The starting design is a 124-residue nanobody that rests against phosphate acetyltransferase from Helicobacter pylori using all three of its binding loops, CDR1 to CDR3. The structures and binding effects described here are computed, not measured, and may be mistaken.

Target sequence: MGLEKKAKKQIKKVVLPESEDERILKAAHRLNAMGAVGLILLGDKEAINSKNLNLNLENVEIIDPSTSHYREEFANSLYELRKSKGLSEQEAEQLVLDKTYFATMLVHSGYAHAMVSGVNHS

Starting nanobody: QVQLVESGGGLVQAGGSLRLSCAASERPLSLGLMGWFRQAPGKEREFVAAINLVFDTTDYADSVKGRFTISRDNNKNTISLQMNSLKPEDTAVYYCAAPKRPTMYTGESYFGHWGQGTQVTVSS

This is the structural model for those sequences.
């Protein structure tokens, strides 16, 4: 069916949690210009714009974990995944505010295909 | 305030094994990342291993991969470091550590809770 072939052409989304790193922002700009993947940056949109990097991020989704509509869903999902190991609802709510946990939940929940962490991991 | 207490250090011959333990007085505000660092005399403190208790994932410094295993106690705020095939180069004070806030990053600057350390000495 032609509809199935069109549905399978969905652009995969990649999460970049390190929006404070100018190298990551420049990489997002280049990838956005190529159009090969969908991009999600985690961070405050105003803080990113204030860096004055002259970047085109027009089609890049920018999500702040602290205000995101996904926050409650991800906290509930994380709680359900780990409550048998002693994680409380309040603890899950605090974890998902962190960019690294939020990005993990974006991938786990299917809203993103992969997460790319930059050189700041260690 | 979270307190971290290490135990299990000592003197061992090269090729031997030791098991370190770290008990946390309460779950850290990081909510699950705990790790081990070590510092030899005259050297900078370096990362050894970490465990994320939320996802049960582990990370190791290249110098200890295959020899050291970090693990958790299922019912307590306790982690352990099983150290096998010990070398004189492993001689150091070993510190248990946890971040002060949630993170999955294992860089030393993210860690704000530190134990007093336990000495491991590996003789030739």
């Amino acid at each position: 069916m032609g509809l199935e072939k069109k549905a399978k052409k969905q652009i995969k989304k990649v999460v970049l949690p390190e929006s404070e790193d100018e190298r990551i922002l420049k990489a997002a700009h280049r990838l956005n210009a190529m159009g090969a993947v969908g991009l999600i940056l985690l961070g405050d949109k105003e803080a990113i714009n204030s860096k004055n990097l002259n970047l085109n991020l027009e089609n890049v989704e920018i999500i702040d974990p602290s205000t995101s509509h996904y926050r409650e869903e991800f906290a509930n999902s994380l709680y359900e995944l780990r409550k048998s190991k002693g994680l409380s609802e309040q603890e899950a709510e605090q974890l998902v505010l962190d960019k690294t946990y939020f990005a993990t939940m974006l991938v786990h929940s299917g809203y993103a295909h992969a997460m790319v962490s930059g050189v700041n991991h260690s | 305030q979270v307190q971290l207490v290490e135990s299990g250090g000592g003197l061992v011959q090269a090729g031997g094994s030791l098991r370190l333990s770290c008990a946390a007085s309460e779950r850290p505000l990081s909510l699950g990342l705990m790790g081990w660092f070590r510092q030899a005399p005259g050297k900078e403190r370096e990362f050894v291993a970490a465990i994320n208790l939320v996802f049960d994932t582990t990370d190791y410094a290249d110098s200890v991969k295959g020899r050291f295993t970090i693990s958790r106690d299922n019912n307590k705020n306790t982690i352990s470091l099983q150290m096998n095939s010990l070398k004189p180069e492993d001689t150091a004070v070993y510190y248990c550590a946890a971040p002060k806030r949630p993170t999955m990053y294992t860089g030393e600057s993210y860690f704000g809770h530190w134990g007093q350390g336990t000495q491991v000495t590996v003789s030739s």

Residues are numbered sequentially along each chain, not by an antibody scheme. In CDR1, R27 forms a salt bridge with target E91 and a hydrogen bond to the backbone of G86, while binder L31 lies against target E91, Q94 and L95. In CDR2, N52 hydrogen-bonds to target Y101, and binder V54 and F55 cover a largely hydrophobic patch formed by target L78, L95, Y101 and T104. In CDR3, P102 and M104 also meet target Y101, while binder Y105 and T106 hydrogen-bond to target E18 and H121, respectively.

## Design 1: R27H/L31K/T106H

R27H/L31K/T106H is predicted to reduce affinity, so the starting design remains the current lead. Neither H27 nor K31 holds a stable contact, which costs the binder its links to target G86, E91, Q94 and L95. Binder H106 only grazes target N120, and the backbone bond to H121 is gone. A new bond from the binder's T103 backbone to target Y101 apparently cannot offset these losses.

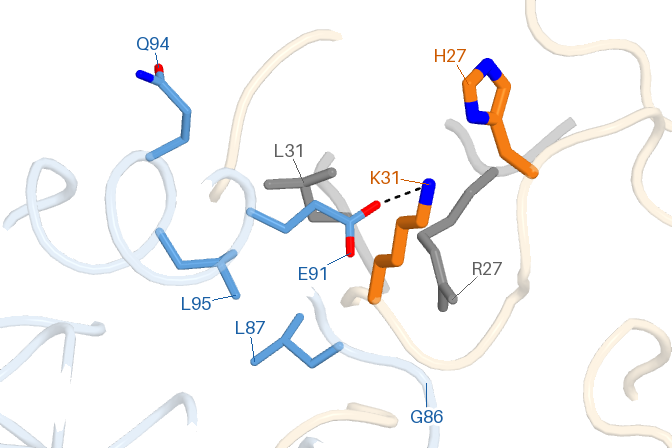
L31K and R27H are shown near target G86, E91, Q94 and L95, with old side chains in gray, new ones in orange and target residues in blue. Dashes in these pictures mark polar contacts in a single prediction; the discussion ignores those that don't recur across predictions.

## Design 2: L31I

Relative to the current lead, L31I seems to leave predicted complex formation about the same, and it is not adopted. Leucine lies against target E91, Q94 and L95, whereas isoleucine only brushes L95 and Y101. Binder V54 meanwhile gains contact with target L78, which may compensate.

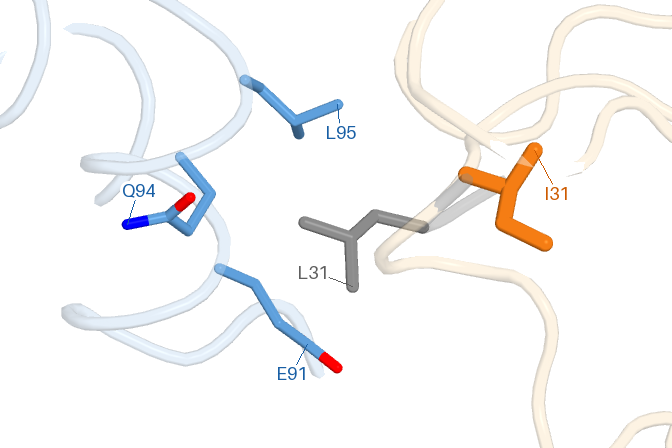
L31I is shown beside target E91, Q94 and L95.

## Design 3: R27L/F55I/Y110L

Modelling suggests that R27L/F55I/Y110L severely hinders recognition of the target. No reliable bound structure emerges, so only the old contacts offer clues. Leucine cannot reproduce the salt bridge from binder R27 to target E91, and isoleucine lacks the ring that F55 sets against target L78, Y101 and T104. Binder Y110 has little contact to lose, though no single substitution can be blamed.

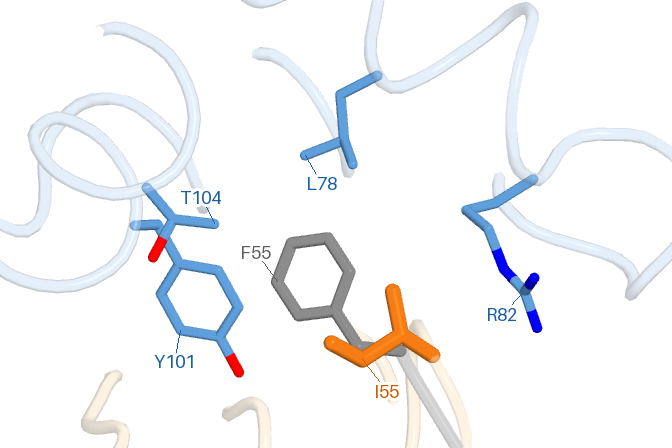
F55I is shown with the variant laid onto the earlier design's pose, among target L78, R82, Y101 and T104.

## Design 4: L31F/F55Y/Y105E

Bearing L31F/F55Y/Y105E, the binder is expected to bind far less strongly, and its position on the target becomes uncertain. In the current lead, Y105 hydrogen-bonds to target E18 and rests on T100 and H121. Glutamate there would plausibly be repelled by E18. The added bulk at binder position 31 and the hydroxyl at 55 may also contribute.

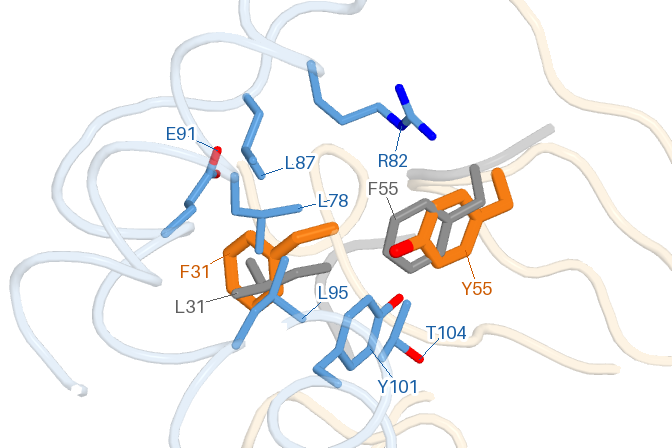
F55Y and L31F are shown with target L78, E91, L95 and Y101.

## Design 5: P102N

Against the current lead, P102N is computed to be far weaker. The binder's proline sits against target L95 and Y101, while the asparagine variant cannot be placed with confidence. Proline offers a nonpolar ring and restricts the backbone, so its replacement may both spoil a hydrophobic contact and loosen CDR3.

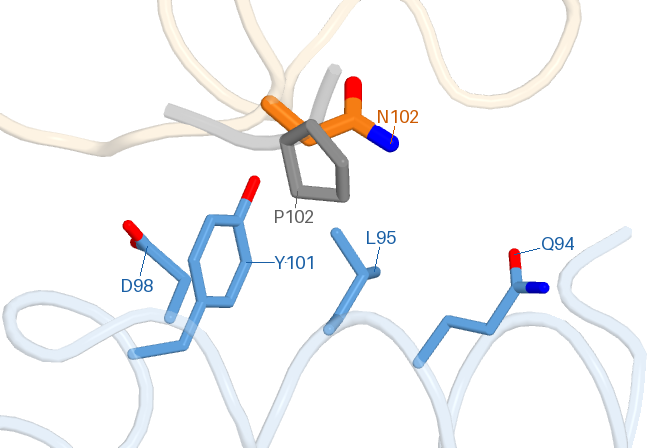
P102N is shown near target Q94, L95, D98 and Y101.

## Design 6: G107Q

The G107Q variant is predicted to bind better and is kept as the current lead. Glycine makes only marginal contact with target H121, and glutamine is similarly distant from V119 and N120. Binder Y105, however, gains contact with target K99. The benefit may therefore be indirect, with the loss of a flexible glycine helping to settle CDR3.

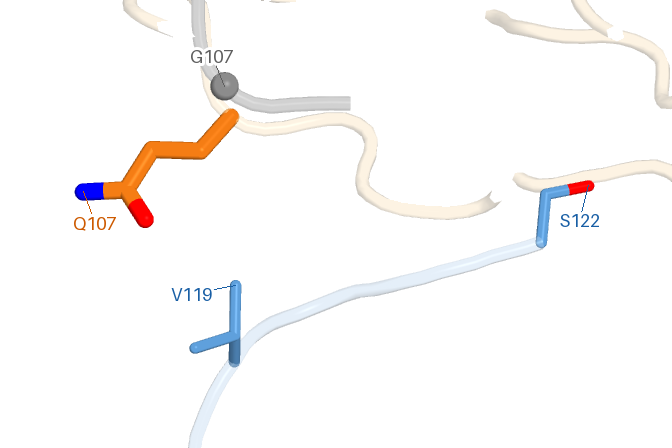
G107Q is shown beside target V119 and S122.

## Design 7: L29Y/F55N/T57S

L29Y/F55N/T57S is predicted to reduce affinity greatly, and it yields no dependable model of the complex. In the current lead, L29 has no stable partner and T57 scarcely reaches target S122, whereas binder F55 is seated against target L78, Y101 and T104. Loss of that ring is the likeliest cause, although this design cannot isolate it.

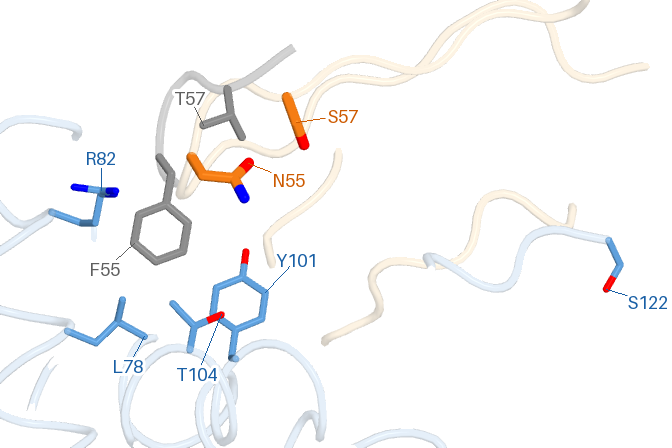
F55N and T57S are shown with target L78, Y101, T104 and S122.

## Design 8: F55N

Relative to the current lead, F55N alone seems to strongly disfavor complex formation in the model. Again no bound arrangement can be trusted, so this substitution is enough to reproduce the preceding loss. A small polar amide is probably a poor replacement for a phenyl ring against target L78, Y101 and T104, since it covers less surface and is costly to remove from water.

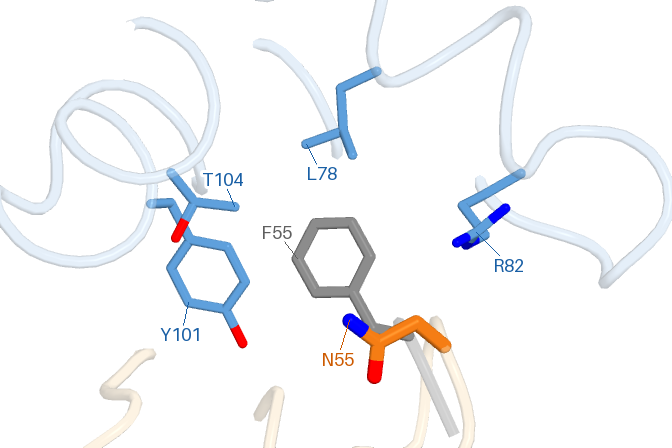
F55N is shown with the variant laid onto the earlier design's pose, among target L78, R82, Y101 and T104.

## Design 9: Y105T

Modelling suggests that Y105T greatly hinders recognition. In the current lead, the tyrosine hydrogen-bonds to target E18 and lies against E18, K99, T100 and V119. Threonine retains only glancing contact with E18 and T100. It too carries a hydroxyl, but it appears too short to make the bond or fill the space left by the ring.

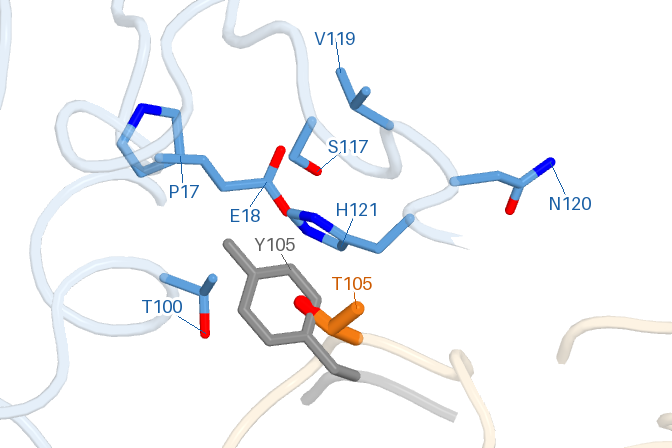
Y105T is shown near target P17, E18, T100 and V119.

## Design 10: R27K/Y105A/T106N

With R27K/Y105A/T106N, the binder is expected to bind much less strongly, and no convincing complex is obtained. Alanine removes the ring and hydroxyl that binder Y105 presents to target E18, which could suffice given the threonine result. Lysine keeps the charge of R27 but may not preserve its bonds to target G86 and E91. Asparagine could also disturb the backbone pairing of binder T106, now made with target N120.

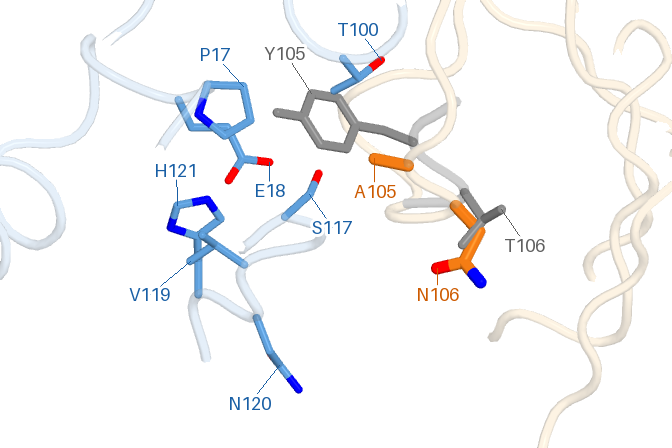
Y105A and T106N are shown with target E18, T100, N120 and H121.

## Design 11: G32L/V54I/Y105H

Compared with the current lead, G32L/V54I/Y105H is computed to be much weaker, with no well-defined placement on the target. Histidine is aromatic but shorter than tyrosine and may fail to reach target E18. Binder G32 and V54 both lie near target Y101, so enlarging them could crowd it. These possibilities cannot be separated here.

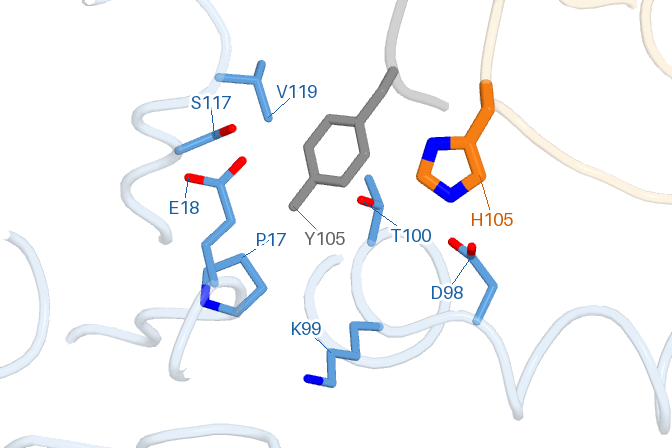
Y105H is shown among target E18, K99, T100 and V119.

## Design 12: F55W

The F55W variant brings no clear gain or loss in predicted binding, so the current lead keeps phenylalanine. Tryptophan preserves the contacts with target L78, Y101 and T104 and extends to L81, R82 and M105. The patch thus seems to accept a larger hydrophobic ring, in contrast to asparagine, without rewarding the extra surface.

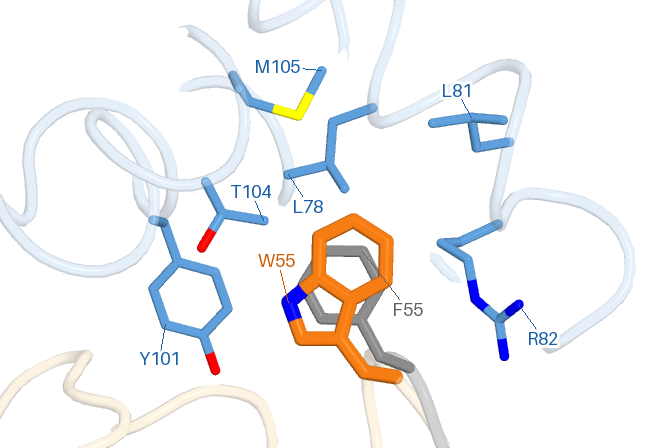
F55W is shown with target L78, L81, R82, Y101, T104 and M105.

## Design 13: V54P/F55P/P102D

V54P/F55P/P102D is predicted to cause a large drop in affinity, and the bound geometry is unresolved. Consecutive prolines could distort the CDR2 backbone where V54 bonds to target R82, and they remove the F55 ring. Aspartate introduces a charge where binder P102 meets the nonpolar target L95. Any of these could be damaging.

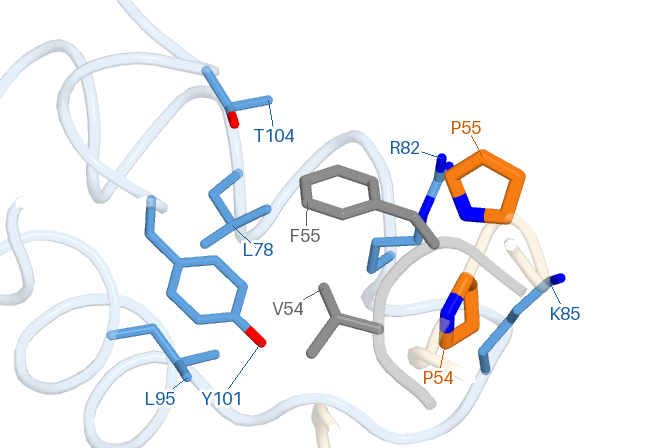
V54P and F55P are shown with the variant laid onto the earlier design's pose, near target L78, R82, L95 and Y101.

## Design 14: L29Y

Relative to the current lead, L29Y appears to leave modelled complex formation essentially unaffected, and it is not carried forward. The leucine has no lasting contact, whereas tyrosine hydrogen-bonds to the backbone of target K85 and lies along G86, L87 and E91. The contacts do not explain why these additions bring no advantage.

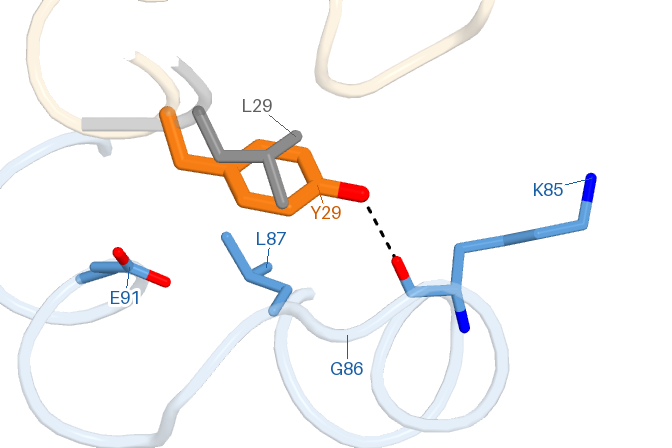
L29Y is shown beside target K85, G86, L87 and E91.

## Design 15: L31I/N52D/L53W

Modelling suggests that L31I/N52D/L53W enhances recognition, and it becomes the current lead. In the preceding lead, neither L31 nor L53 holds a stable contact. Now I31 meets target E91 and L95, while binder W53 lies against target K85 and L87 and bonds through its backbone to R82. Binder D52 keeps the hydrogen bond to target Y101 and also rests against it.

Nearby, binder V54 and F55 reach target L78 and M105, respectively, and binder T57 hydrogen-bonds to target S122. CDR2 as a whole seems better seated. L31I alone is neutral in the starting design, but the gain here cannot be assigned to any one substitution.

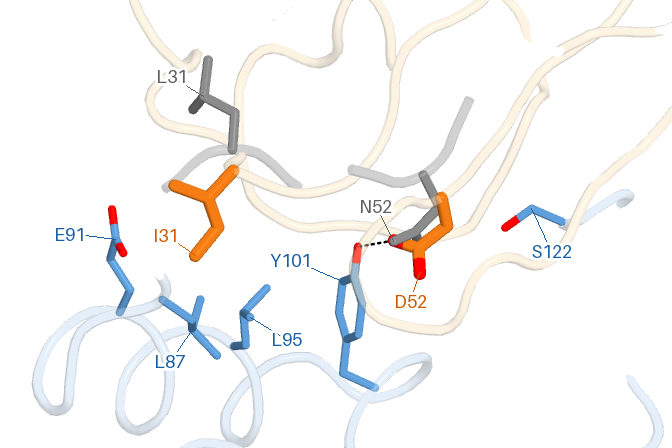
L31I and N52D are shown with target L87, E91, L95, Y101 and S122.

## Design 16: Y105S

Bearing Y105S, the binder is expected to bind far less strongly. Serine gives up the tyrosine's contacts with target E18, K99, T100 and V119 and merely skims N120. The damage also spreads: binder T57 and M104 lose their hydrogen bonds to target S122, and binder D59 leaves target H121. As with threonine, a hydroxyl on a short side chain seems insufficient, and the ring may help hold the surrounding interface in place.

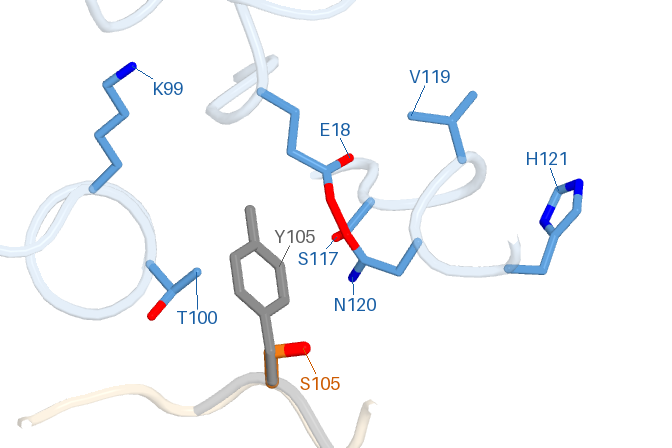
Y105S is shown near target E18, K99, T100, V119 and N120.

## Design 17: L29V

Against the current lead, L29V is computed to be stronger, and it takes over as the lead. Neither leucine nor valine makes persistent contact with the target, so the contacts do not explain the gain. An effect of the smaller, beta-branched side chain on the shape of CDR1 is possible but speculative.

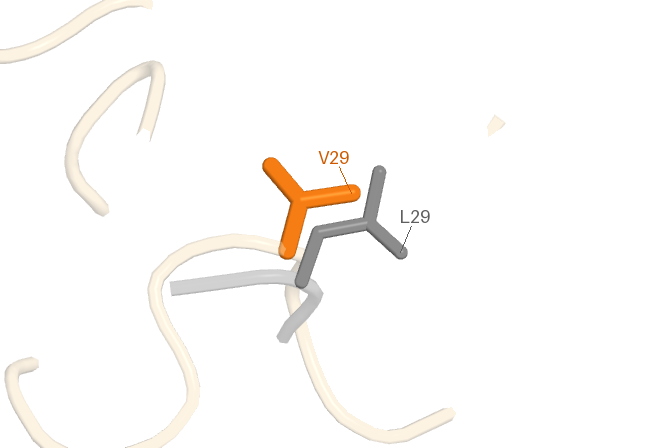
L29V is shown with no target residue close enough to be drawn.

## Design 18: I31L/D56G/Y105E

The I31L/D56G/Y105E variant is predicted to bind far worse and is dropped. It gives no credible bound structure. Glycine eliminates the salt bridge from binder D56 to target R82, and glutamate replaces the Y105 ring with a negative charge near target E18. The return to leucine may alter contact with target E91 and L95, though the neutral result for L31I makes it the least likely cause.

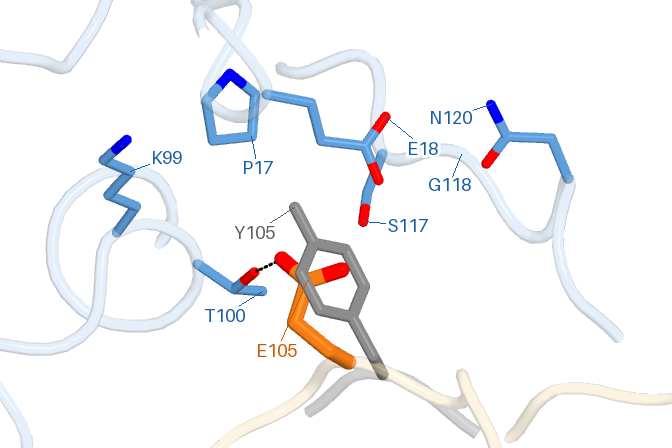
Y105E is shown among target P17, E18, K99 and T100.

## The resulting design and the target's preferences

The best design overall is design 17, which carries L29V/L31I/N52D/L53W/G107Q. Its predicted binding is far better than that of the starting nanobody, and its interface is modelled with confidence.

Final nanobody: QVQLVESGGGLVQAGGSLRLSCAASERPVSIGLMGWFRQAPGKEREFVAAIDWVFDTTDYADSVKGRFTISRDNNKNTISLQMNSLKPEDTAVYYCAAPKRPTMYTQESYFGHWGQGTQVTVSS

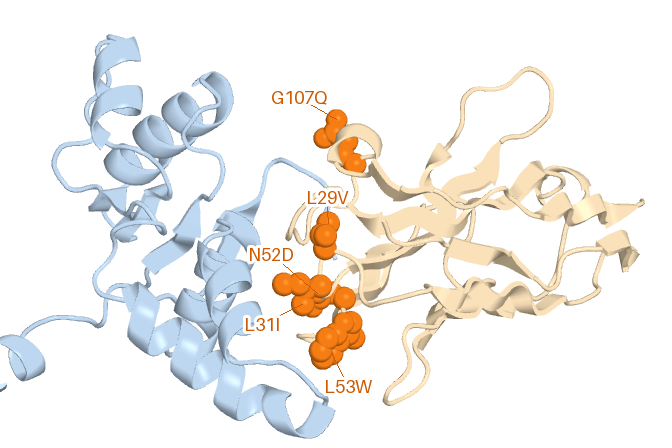
The whole final complex is shown with the target in pale blue, the binder in pale orange and the side chains that differ from the start as orange spheres.

The predictions favor a binder built around positions 55, 102 and 105. Position 55 calls for a large hydrophobic ring, phenylalanine or tryptophan, against target L78, Y101 and T104. Position 102 favors proline beside target L95. Position 105 favors tyrosine, which both reaches target E18 and covers K99, T100 and V119.

Around this core, the favored design pairs binder R27 with target E91 and binder D56 with target R82, and it makes backbone hydrogen bonds through binder W53, V54, M104 and T106, although none of these residues is tested alone. Binder I31, D52 and W53 are favored as a set. Valine at 29 and glutamine at 107 each help with little or no direct contact.

The predictions argue most clearly against small polar side chains at binder positions 55, 102 and 105. Acidic residues at 102 or 105 and prolines at 54 and 55 are also best avoided, though that evidence comes only from combined substitutions. Added contact, as with F55W or L29Y, does not by itself improve predicted binding.